# Tuning a minibinder against a salmonid Sushi domain protein

The target was a Sushi domain-containing protein from Salmoninae, possibly one domain of it. Its site combined strands with neighboring loops.

Target sequence: MFYSFHFYCIYHLINMKSSLTLLCLVVWVNVDASSAQTEPKDFCGPPPHLMNGDTNGGTRERYRNGESVQYVCQKYYILDPPSAYKTCHDGIWTRPITCLKPCTVDEELMKTQNIQFKYPPEDQTKVYATHGDLITFKCTGHSRLSPVSVDFRQQCINGVMNLPYCQ

Starting 86-residue minibinder: MSALSLDELLDRAEEYAYERGLRLRIKVARDGDYYLVRVRLDASPEELREFAREVARPNAEPVPPASYSGRDYFDYREVVFRVRAR

Structure prediction before any mutation:
């Protein structure tokens, strides 16, 4: 093996038209062509739709890796996670984003449960609670909290709030 | 002498805002051995400091308020209390 290599070098200098010299170069180049790495994706398509939200500003059909798009939620919806951005990375938009739903509590619903707000706002006919907000209730009249009821202080969780029941 | 409970803090905050006609939003999350109580008010920085002082009066577990201006749907100001969880 080593003997053959030195023989090729000397023979090449003496014989400029040696086909063995060209074959050695071609074989060496062909061995390098066996690299099997695929190119990473250079771009993402348009940013994904956000239910109950939107991108902040216009969008394009193509984004390069490292570019970001800002999202906003509709009124009363809470962005989760709090980071408002998706970034294009290797042809994929990063991390999911959700607009968390508000809860509503209206007079008819509270009447059904025999409850009222413990600390009523000036407009008590309908109240929006954003995700994570607390609302404190109390029983109406002489009713008392049912033994099977949830407690008076309740939290809005993505559009769901368990209401106390008094009887 | 007892530490301020979560329920006591929340009652004081809601009562304070109700008596003064302030709009209030409260969010609570557990962070290890503490509850983080985020209170948002439609109040000036001075009113927010007075609120925090009144709500975290003596005999409460000392949880200094952190005041900052954040963007959300309303132009509220926020203070955060830490209350030891049991």
């Amino acid at each position: 093996m080593f003997y053959s290599f030195h023989f090729y070098c000397i023979y090449h200098l003496i014989n400029m038209k040696s086909s063995l010299t060209l074959l050695c170069l071609v074989v060496w180049v062909n061995v390098d062509a066996s690299s099997a790495q695929t190119e990473p994706k250079d771009f993402c398509g348009p940013p994904p739709h956000l239910m109950n939200g939107d991108t902040n500003g216009g969008t394009r059909e193509r984004y390069r890796n490292g570019e970001s798009v800002q999202y906003v939620c509709q009124k009363y919806y809470i962005l989760d996670p709090p980071s408002a951005y998706k970034t294009c990375h290797d042809g994929i938009w990063t991390r999911p984003i959700t607009c968390l739903k508000p809860c509503t509590v209206d007079e008819e619903l509270m009447k059904t449960q025999n409850i009222q707000f413990k600390y009523p706002p000036e407009d008590q006919t309908k109240v929006y609670a954003t995700h994570g907000d607390l609302i404190t209730f109390k029983c109406t009249g002489h009713s008392r909290l049912s033994p099977v009821s949830v407690d008076f202080r309740q939290q809005c969780i993505n559009g769901v709030m368990n209401l106390p029941y008094c009887q | 002498m007892s530490a301020l409970s979560l329920d006591e803090l929340l009652d004081r905050a809601e009562e304070y805002a109700y008596e003064r006609g302030l709009r209030l939003r409260i969010k609570v999350a557990r962070d290890g051995d503490y509850y983080l109580v985020r209170v948002r008010l439609d109040a000036s920085p001075e009113e927010l400091r007075e609120f925090a002082r009144e709500v975290a009066r003596p005999n409460a577990e000392p949880v200094p308020p952190a005041s900052y201006s954040g963007r959300d749907y309303f132009d509220y100001r926020e203070v955060v209390f830490r209350v030891r969880a049991r």

The binder's first helix faced target Tyr119, Pro120, Thr136 and Arg153, while its first strand ran alongside target Thr130 through Leu134. Throughout, residues numbered above 100 are the target's and the rest are the binder's. All structures and binding outcomes here were computed, not measured. Each candidate was compared with the baseline, the best design so far.

## E15K+A56L

Helix residue Glu15 grazed target Tyr119, and loop residue Ala56 had no stable contact. For this pair, predicted binding was higher, and it became the baseline.

Lys15 packed against Tyr119, while Leu56 stayed unengaged. Binder Asp11 traded its Arg153 salt bridge for one with Lys118 and engaged Tyr119, while Leu10 left Leu134. This rearrangement may explain the gain, though neither substitution was tested alone.

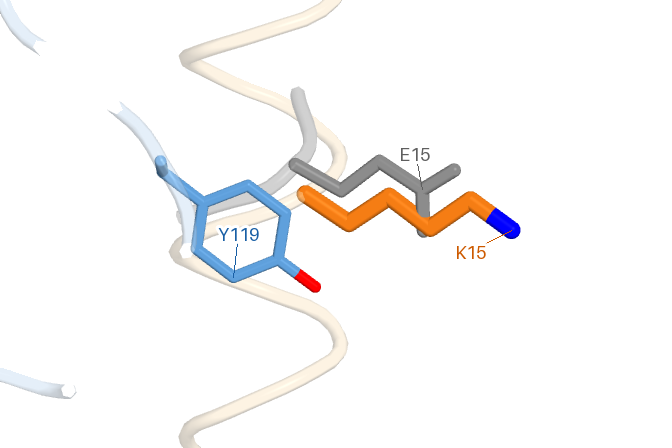
E15K beside target Tyr119, with the old side chain gray, the new one orange and the target blue. Only one of the repeated predictions is pictured each time, with dashes for its possible hydrogen bonds; the text counts only contacts that most of the models share.

## L10R+K15N

On the helix, Leu10 rested against target Arg153 and Lys15 against Tyr119. These substitutions were predicted to be highly detrimental to binding. No reliable pose emerged; Arg10 may have been repelled by the similarly charged Arg153.

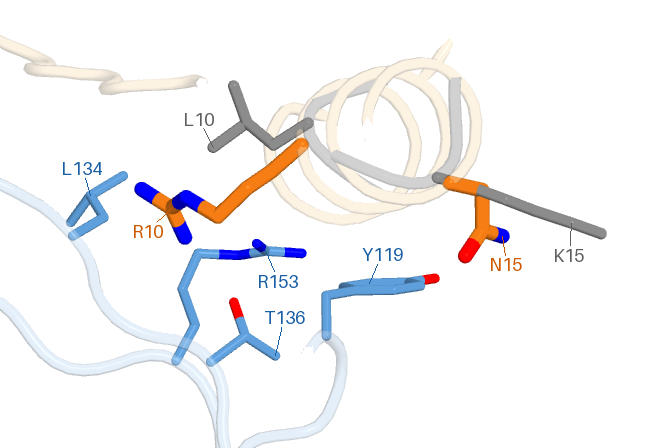
L10R+K15N laid onto the baseline pose, with target Tyr119, Leu134, Thr136 and Arg153.

## D11E+K27L

Helix residue Asp11 engaged target Lys118 and Tyr119. Strand residue Lys27 hydrogen-bonded to Thr130 and the His131 backbone, touched Gly132 and salt-bridged to Asp133. The pair amounted to a major downgrade in predicted binding. The binder could not be placed confidently, perhaps because leucine cannot supply lysine's polar contacts.

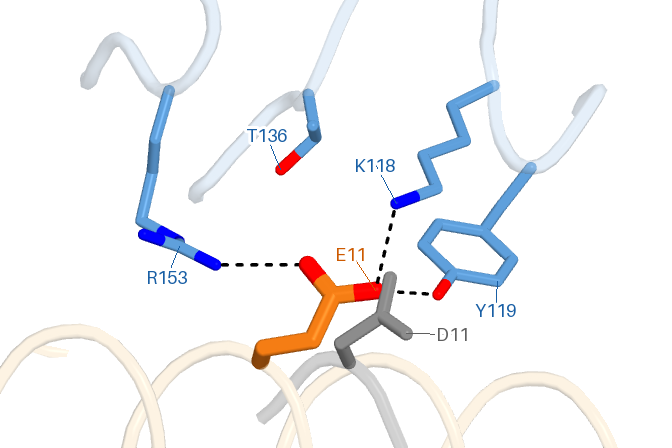
D11E with target Lys118, Tyr119, Thr136 and Arg153.

## D7A+I26K

Helix residue Asp7 salt-bridged to target Arg153, while strand residue Ile26 met Leu134 through backbone pairing and packing. With these substitutions, the complex was expected to form far less readily. Lys26 kept both interactions, but Ala7 scarcely reached Arg153. Losing the salt bridge and placing a charge beside hydrophobic Leu134 were both plausible costs.

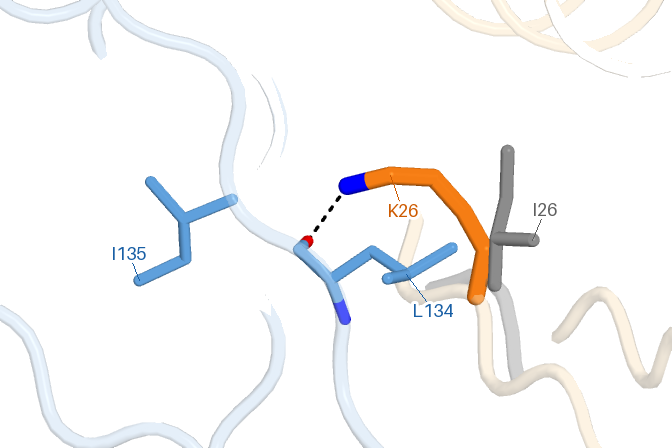
I26K with target Leu134 and Ile135.

## K15E+Y18H

Helix residues Lys15 and Tyr18 both touched target Tyr119, and Tyr18 also met Pro120. Modelled binding remained comparable, and the baseline was kept. His18 retained both contacts, suggesting that another flat ring could serve. Glu15 only grazed Tyr119, and Asp11 left that ring and regained Arg153, with no evident net cost.

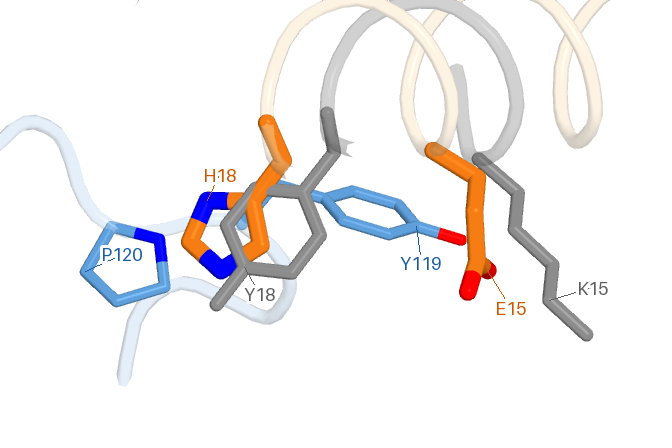
K15E+Y18H with target Tyr119 and Pro120.

## R25Y+I26F

On the strand, Arg25 salt-bridged to target Asp133 and Ile26 paired with Leu134. Calculations indicated that this candidate strongly disfavored complex formation. Tyr25 touched Asp133 without the charge pairing, Phe26 additionally reached Arg153, and the binder shifted. Lost attraction or excess bulk could have been responsible.

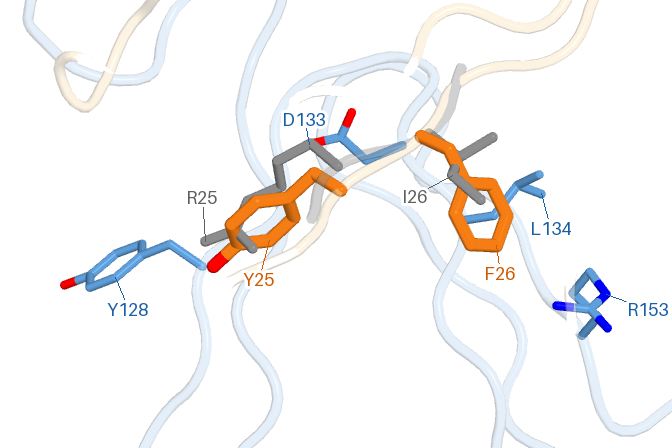
R25Y+I26F with target Tyr128, Asp133, Leu134 and Arg153.

## E14G+K27N

Helix residue Glu14 packed against target Tyr119, hydrogen-bonded to Thr136 and salt-bridged to Arg153; Lys27 spanned Thr130 through Asp133. For this pair, computed binding was much lower.

Gly14 merely brushed Tyr119, while Asn27 lost Thr130 and replaced the Asp133 salt bridge with a hydrogen bond. In the shifted pose, binder Val28 gained backbone hydrogen bonds, apparently too little to offset the missing charges.

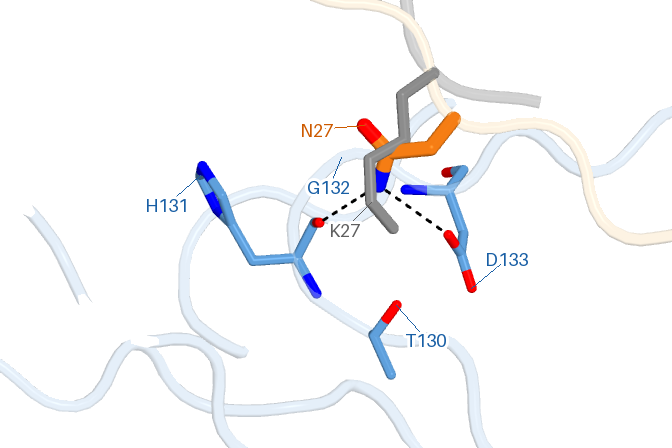
K27N with target Thr130, His131, Gly132 and Asp133.

## D33E+P65A

Binder loop residues Asp33 and Pro65 made no lasting target contact. These substitutions were predicted to be beneficial for binding, and they joined E15K+A56L in the baseline. Neither new residue engaged the target, so contacts did not explain the gain.

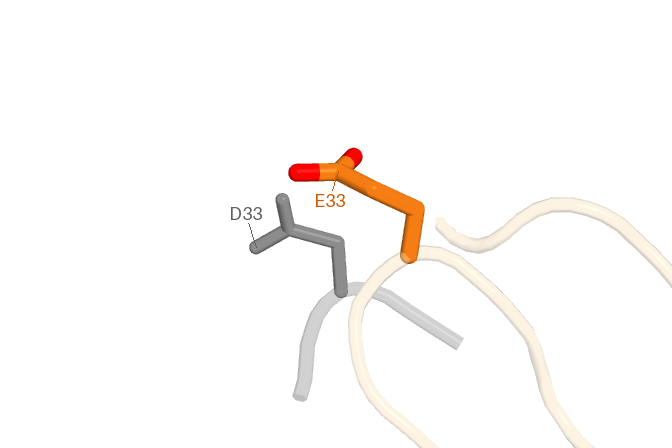
D33E, with no target residue close enough to draw.

## Y18L+F74I

Tyr18 lay against target Tyr119 and Pro120, while loop residue Phe74 had no persistent contact. This candidate was a steep downgrade in modelled binding. Leu18 kept Tyr119 but lost Pro120, and binder Arg25 lost its hydrogen bond to the Tyr128 backbone. A ring may suit position 18 better, although Ile74, still off the interface, could have disturbed the fold.

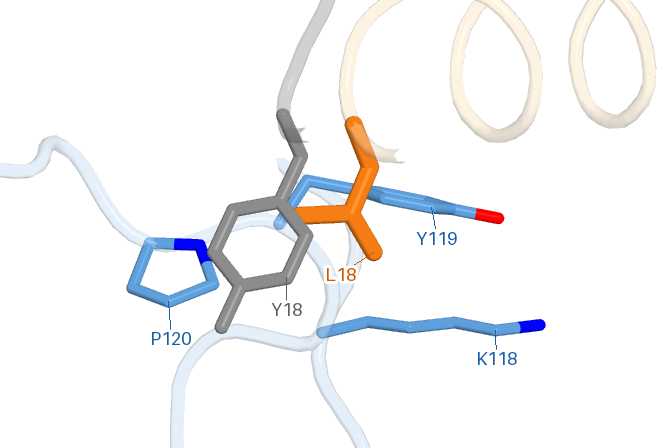
Y18L with target Lys118, Tyr119 and Pro120.

## K15E+A43P

Lys15 touched target Tyr119, whereas loop residue Ala43 was unengaged. After these substitutions, the complex was expected to form much less readily. The pose moved, Glu15 barely reached Tyr119, and Asp11 switched from Lys118 to Arg153. Since K15E had been tolerated alongside Y18H, backbone restriction by Pro43 may have contributed without direct contact.

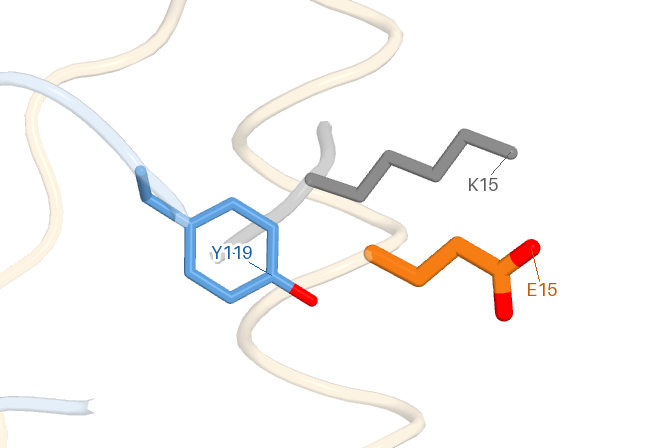
K15E beside target Tyr119.

## K27H+D72L

Lys27 held target Thr130 through Asp133, while loop residue Asp72 had no stable partner there. Predicted binding deteriorated sharply. His27 retained only Gly132, and Leu72 just grazed Thr130. Shorter and mostly uncharged, histidine probably could not replace lysine's polar network.

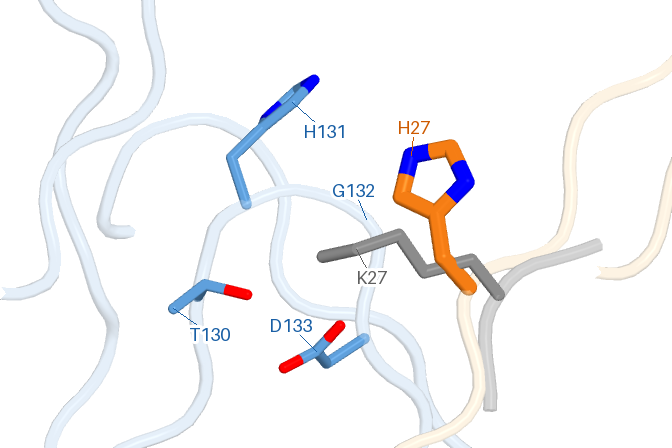
K27H with target Thr130, His131, Gly132 and Asp133.

## E14L+V28L

Glu14 linked target Tyr119, Thr136 and Arg153, while strand residue Val28 skimmed Leu134 and Gln155. Calculations indicated that the pair heavily disfavored complex formation. No dependable pose was found, possibly because Leu14 could offer neither a side-chain hydrogen bond nor a salt bridge.

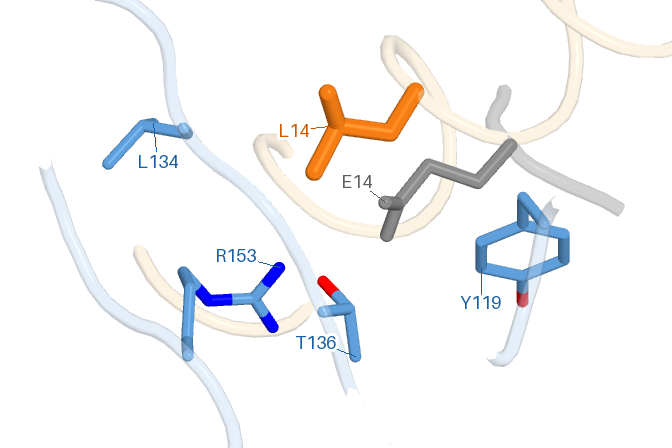
E14L with target Tyr119, Leu134, Thr136 and Arg153.

## K15E+K27R

Lys15 met target Tyr119, and Lys27 engaged Thr130 through Asp133. For this candidate, predicted binding was far lower. Arg27 kept the Asp133 salt bridge but lost the His131 backbone bond; Glu15 loosened from Tyr119, and Asp11 again left Lys118. Positive charge alone may not suffice at position 27, though K15E could have shared the blame.

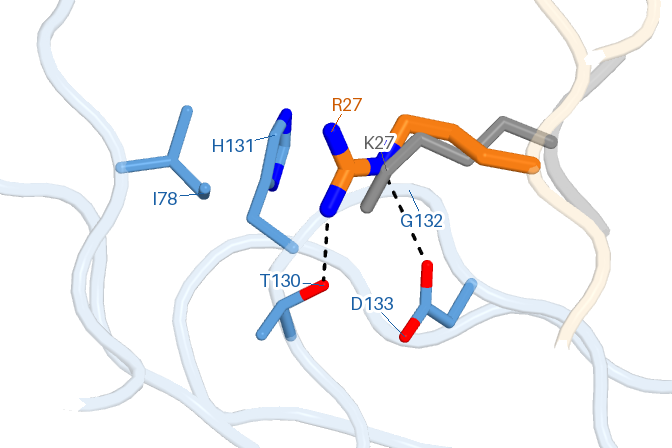
K27R with target residues including Thr130, His131 and Asp133.

## D7Y+E14S

Helix residues Asp7 and Glu14 both formed salt bridges with target Arg153. Replacing them was predicted to be severely detrimental to binding. The binder's placement became uncertain, plausibly because Arg153 had lost both acidic partners.

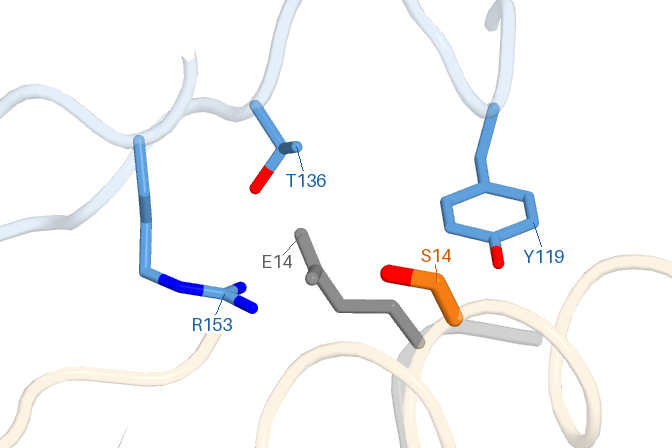
E14S laid onto the baseline pose, with target Tyr119, Thr136 and Arg153.

## D7Y+R25V

Asp7 paired with target Arg153, and Arg25 with Asp133 and the Tyr128 backbone. Together, the substitutions represented a large downgrade in computed binding. No trustworthy pose remained, perhaps because helix and strand each gave up a charged anchor.

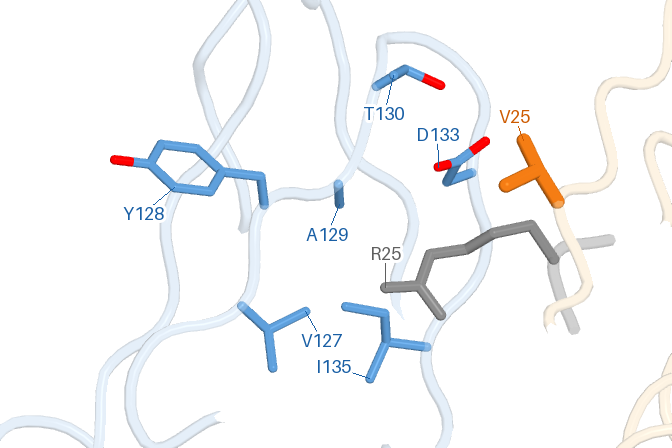
R25V with target residues including Tyr128 and Asp133.

## K15E+L24E

Lys15 leaned on target Tyr119, while strand residue Leu24 made no sustained contact. With this pair, the complex was predicted to form far less readily. Glu15 still packed against Tyr119 and Glu24 stayed unengaged, but Asp11 exchanged Lys118 for Arg153 and Asp7 lost a hydrogen bond. Contacts explained the drop poorly; a charge at position 24 might have unsettled the strand.

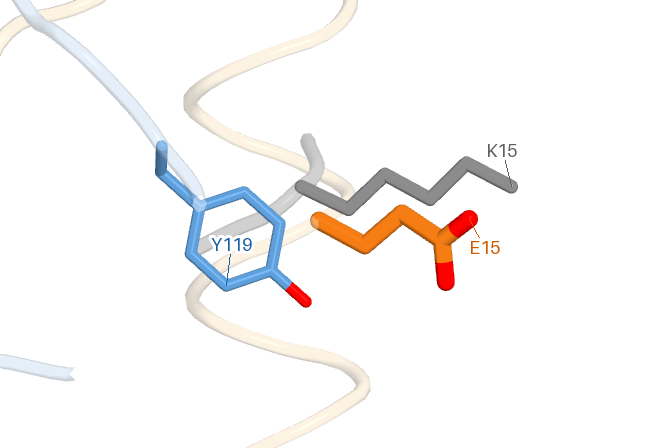
K15E next to target Tyr119.

## E14Q+K27R

Among their contacts, Glu14 salt-bridged to target Arg153 and Lys27 to Asp133. Modelled binding deteriorated greatly. Gln14 kept Tyr119 and Thr136 but lost Arg153, while Arg27 preserved lysine's polar contacts in a shifted pose. The missing negative charge was a likely cause, though arginine's bulk may also have mattered.

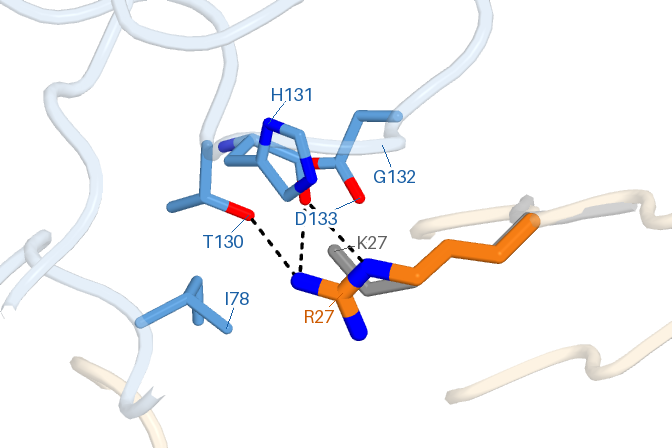
K27R with target residues including Thr130, His131 and Asp133.

## D7Y+K27T

Asp7 held target Arg153, and Lys27 reached across Thr130 through Asp133. Calculations indicated that this pair strongly disfavored complex formation. The binding pose was unresolved, probably because neither tyrosine nor threonine could sustain the original salt bridges.

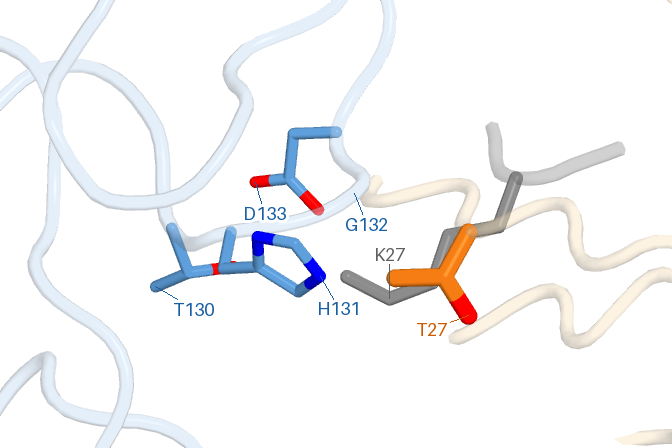
K27T with target Thr130, His131, Gly132 and Asp133.

## The resulting design and the target's preferences

The best design carried E15K+D33E+A56L+P65A. It had a confidently modelled interface and far better predicted binding than the start.

Final sequence: MSALSLDELLDRAEKYAYERGLRLRIKVARDGEYYLVRVRLDASPEELREFAREVLRPNAEPVPAASYSGRDYFDYREVVFRVRAR

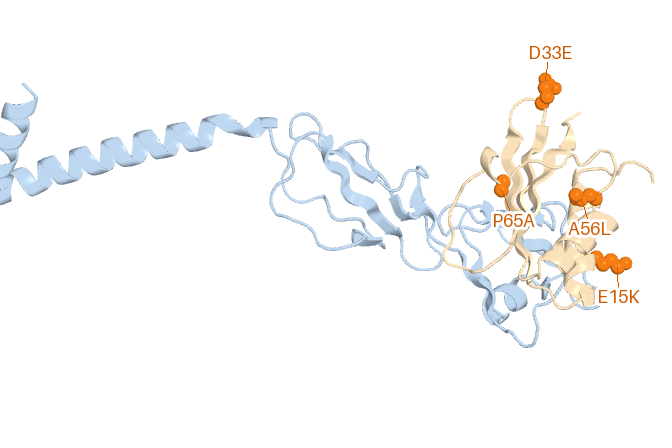
The final complex, with the target pale blue, the binder pale orange and side chains changed from the start as orange spheres.

The predictions favored a helix with an acidic face: Asp7 and Glu14 paired with target Arg153, Leu10 packed against it, and Asp11 engaged Lys118 and Tyr119. They also favored a ring at binder position 18 against Tyr119 and Pro120. Lys15 added packing on Tyr119, but its individual benefit remained uncertain.

On the first strand, they favored Ile26 pairing with and packing against target Leu134, flanked by Arg25 and Lys27. These positive residues, with Arg40 from the second strand, converged on target Asp133, and lysine also reached Thr130 and His131.

Because substitutions came in pairs, lessons about single positions remained inferences. Within that limit, the predictions favored keeping the acids facing Arg153 and the bases facing Asp133, and avoiding positive charge at position 10, charge or extra bulk at 26, and any tested replacement of Lys27, even arginine.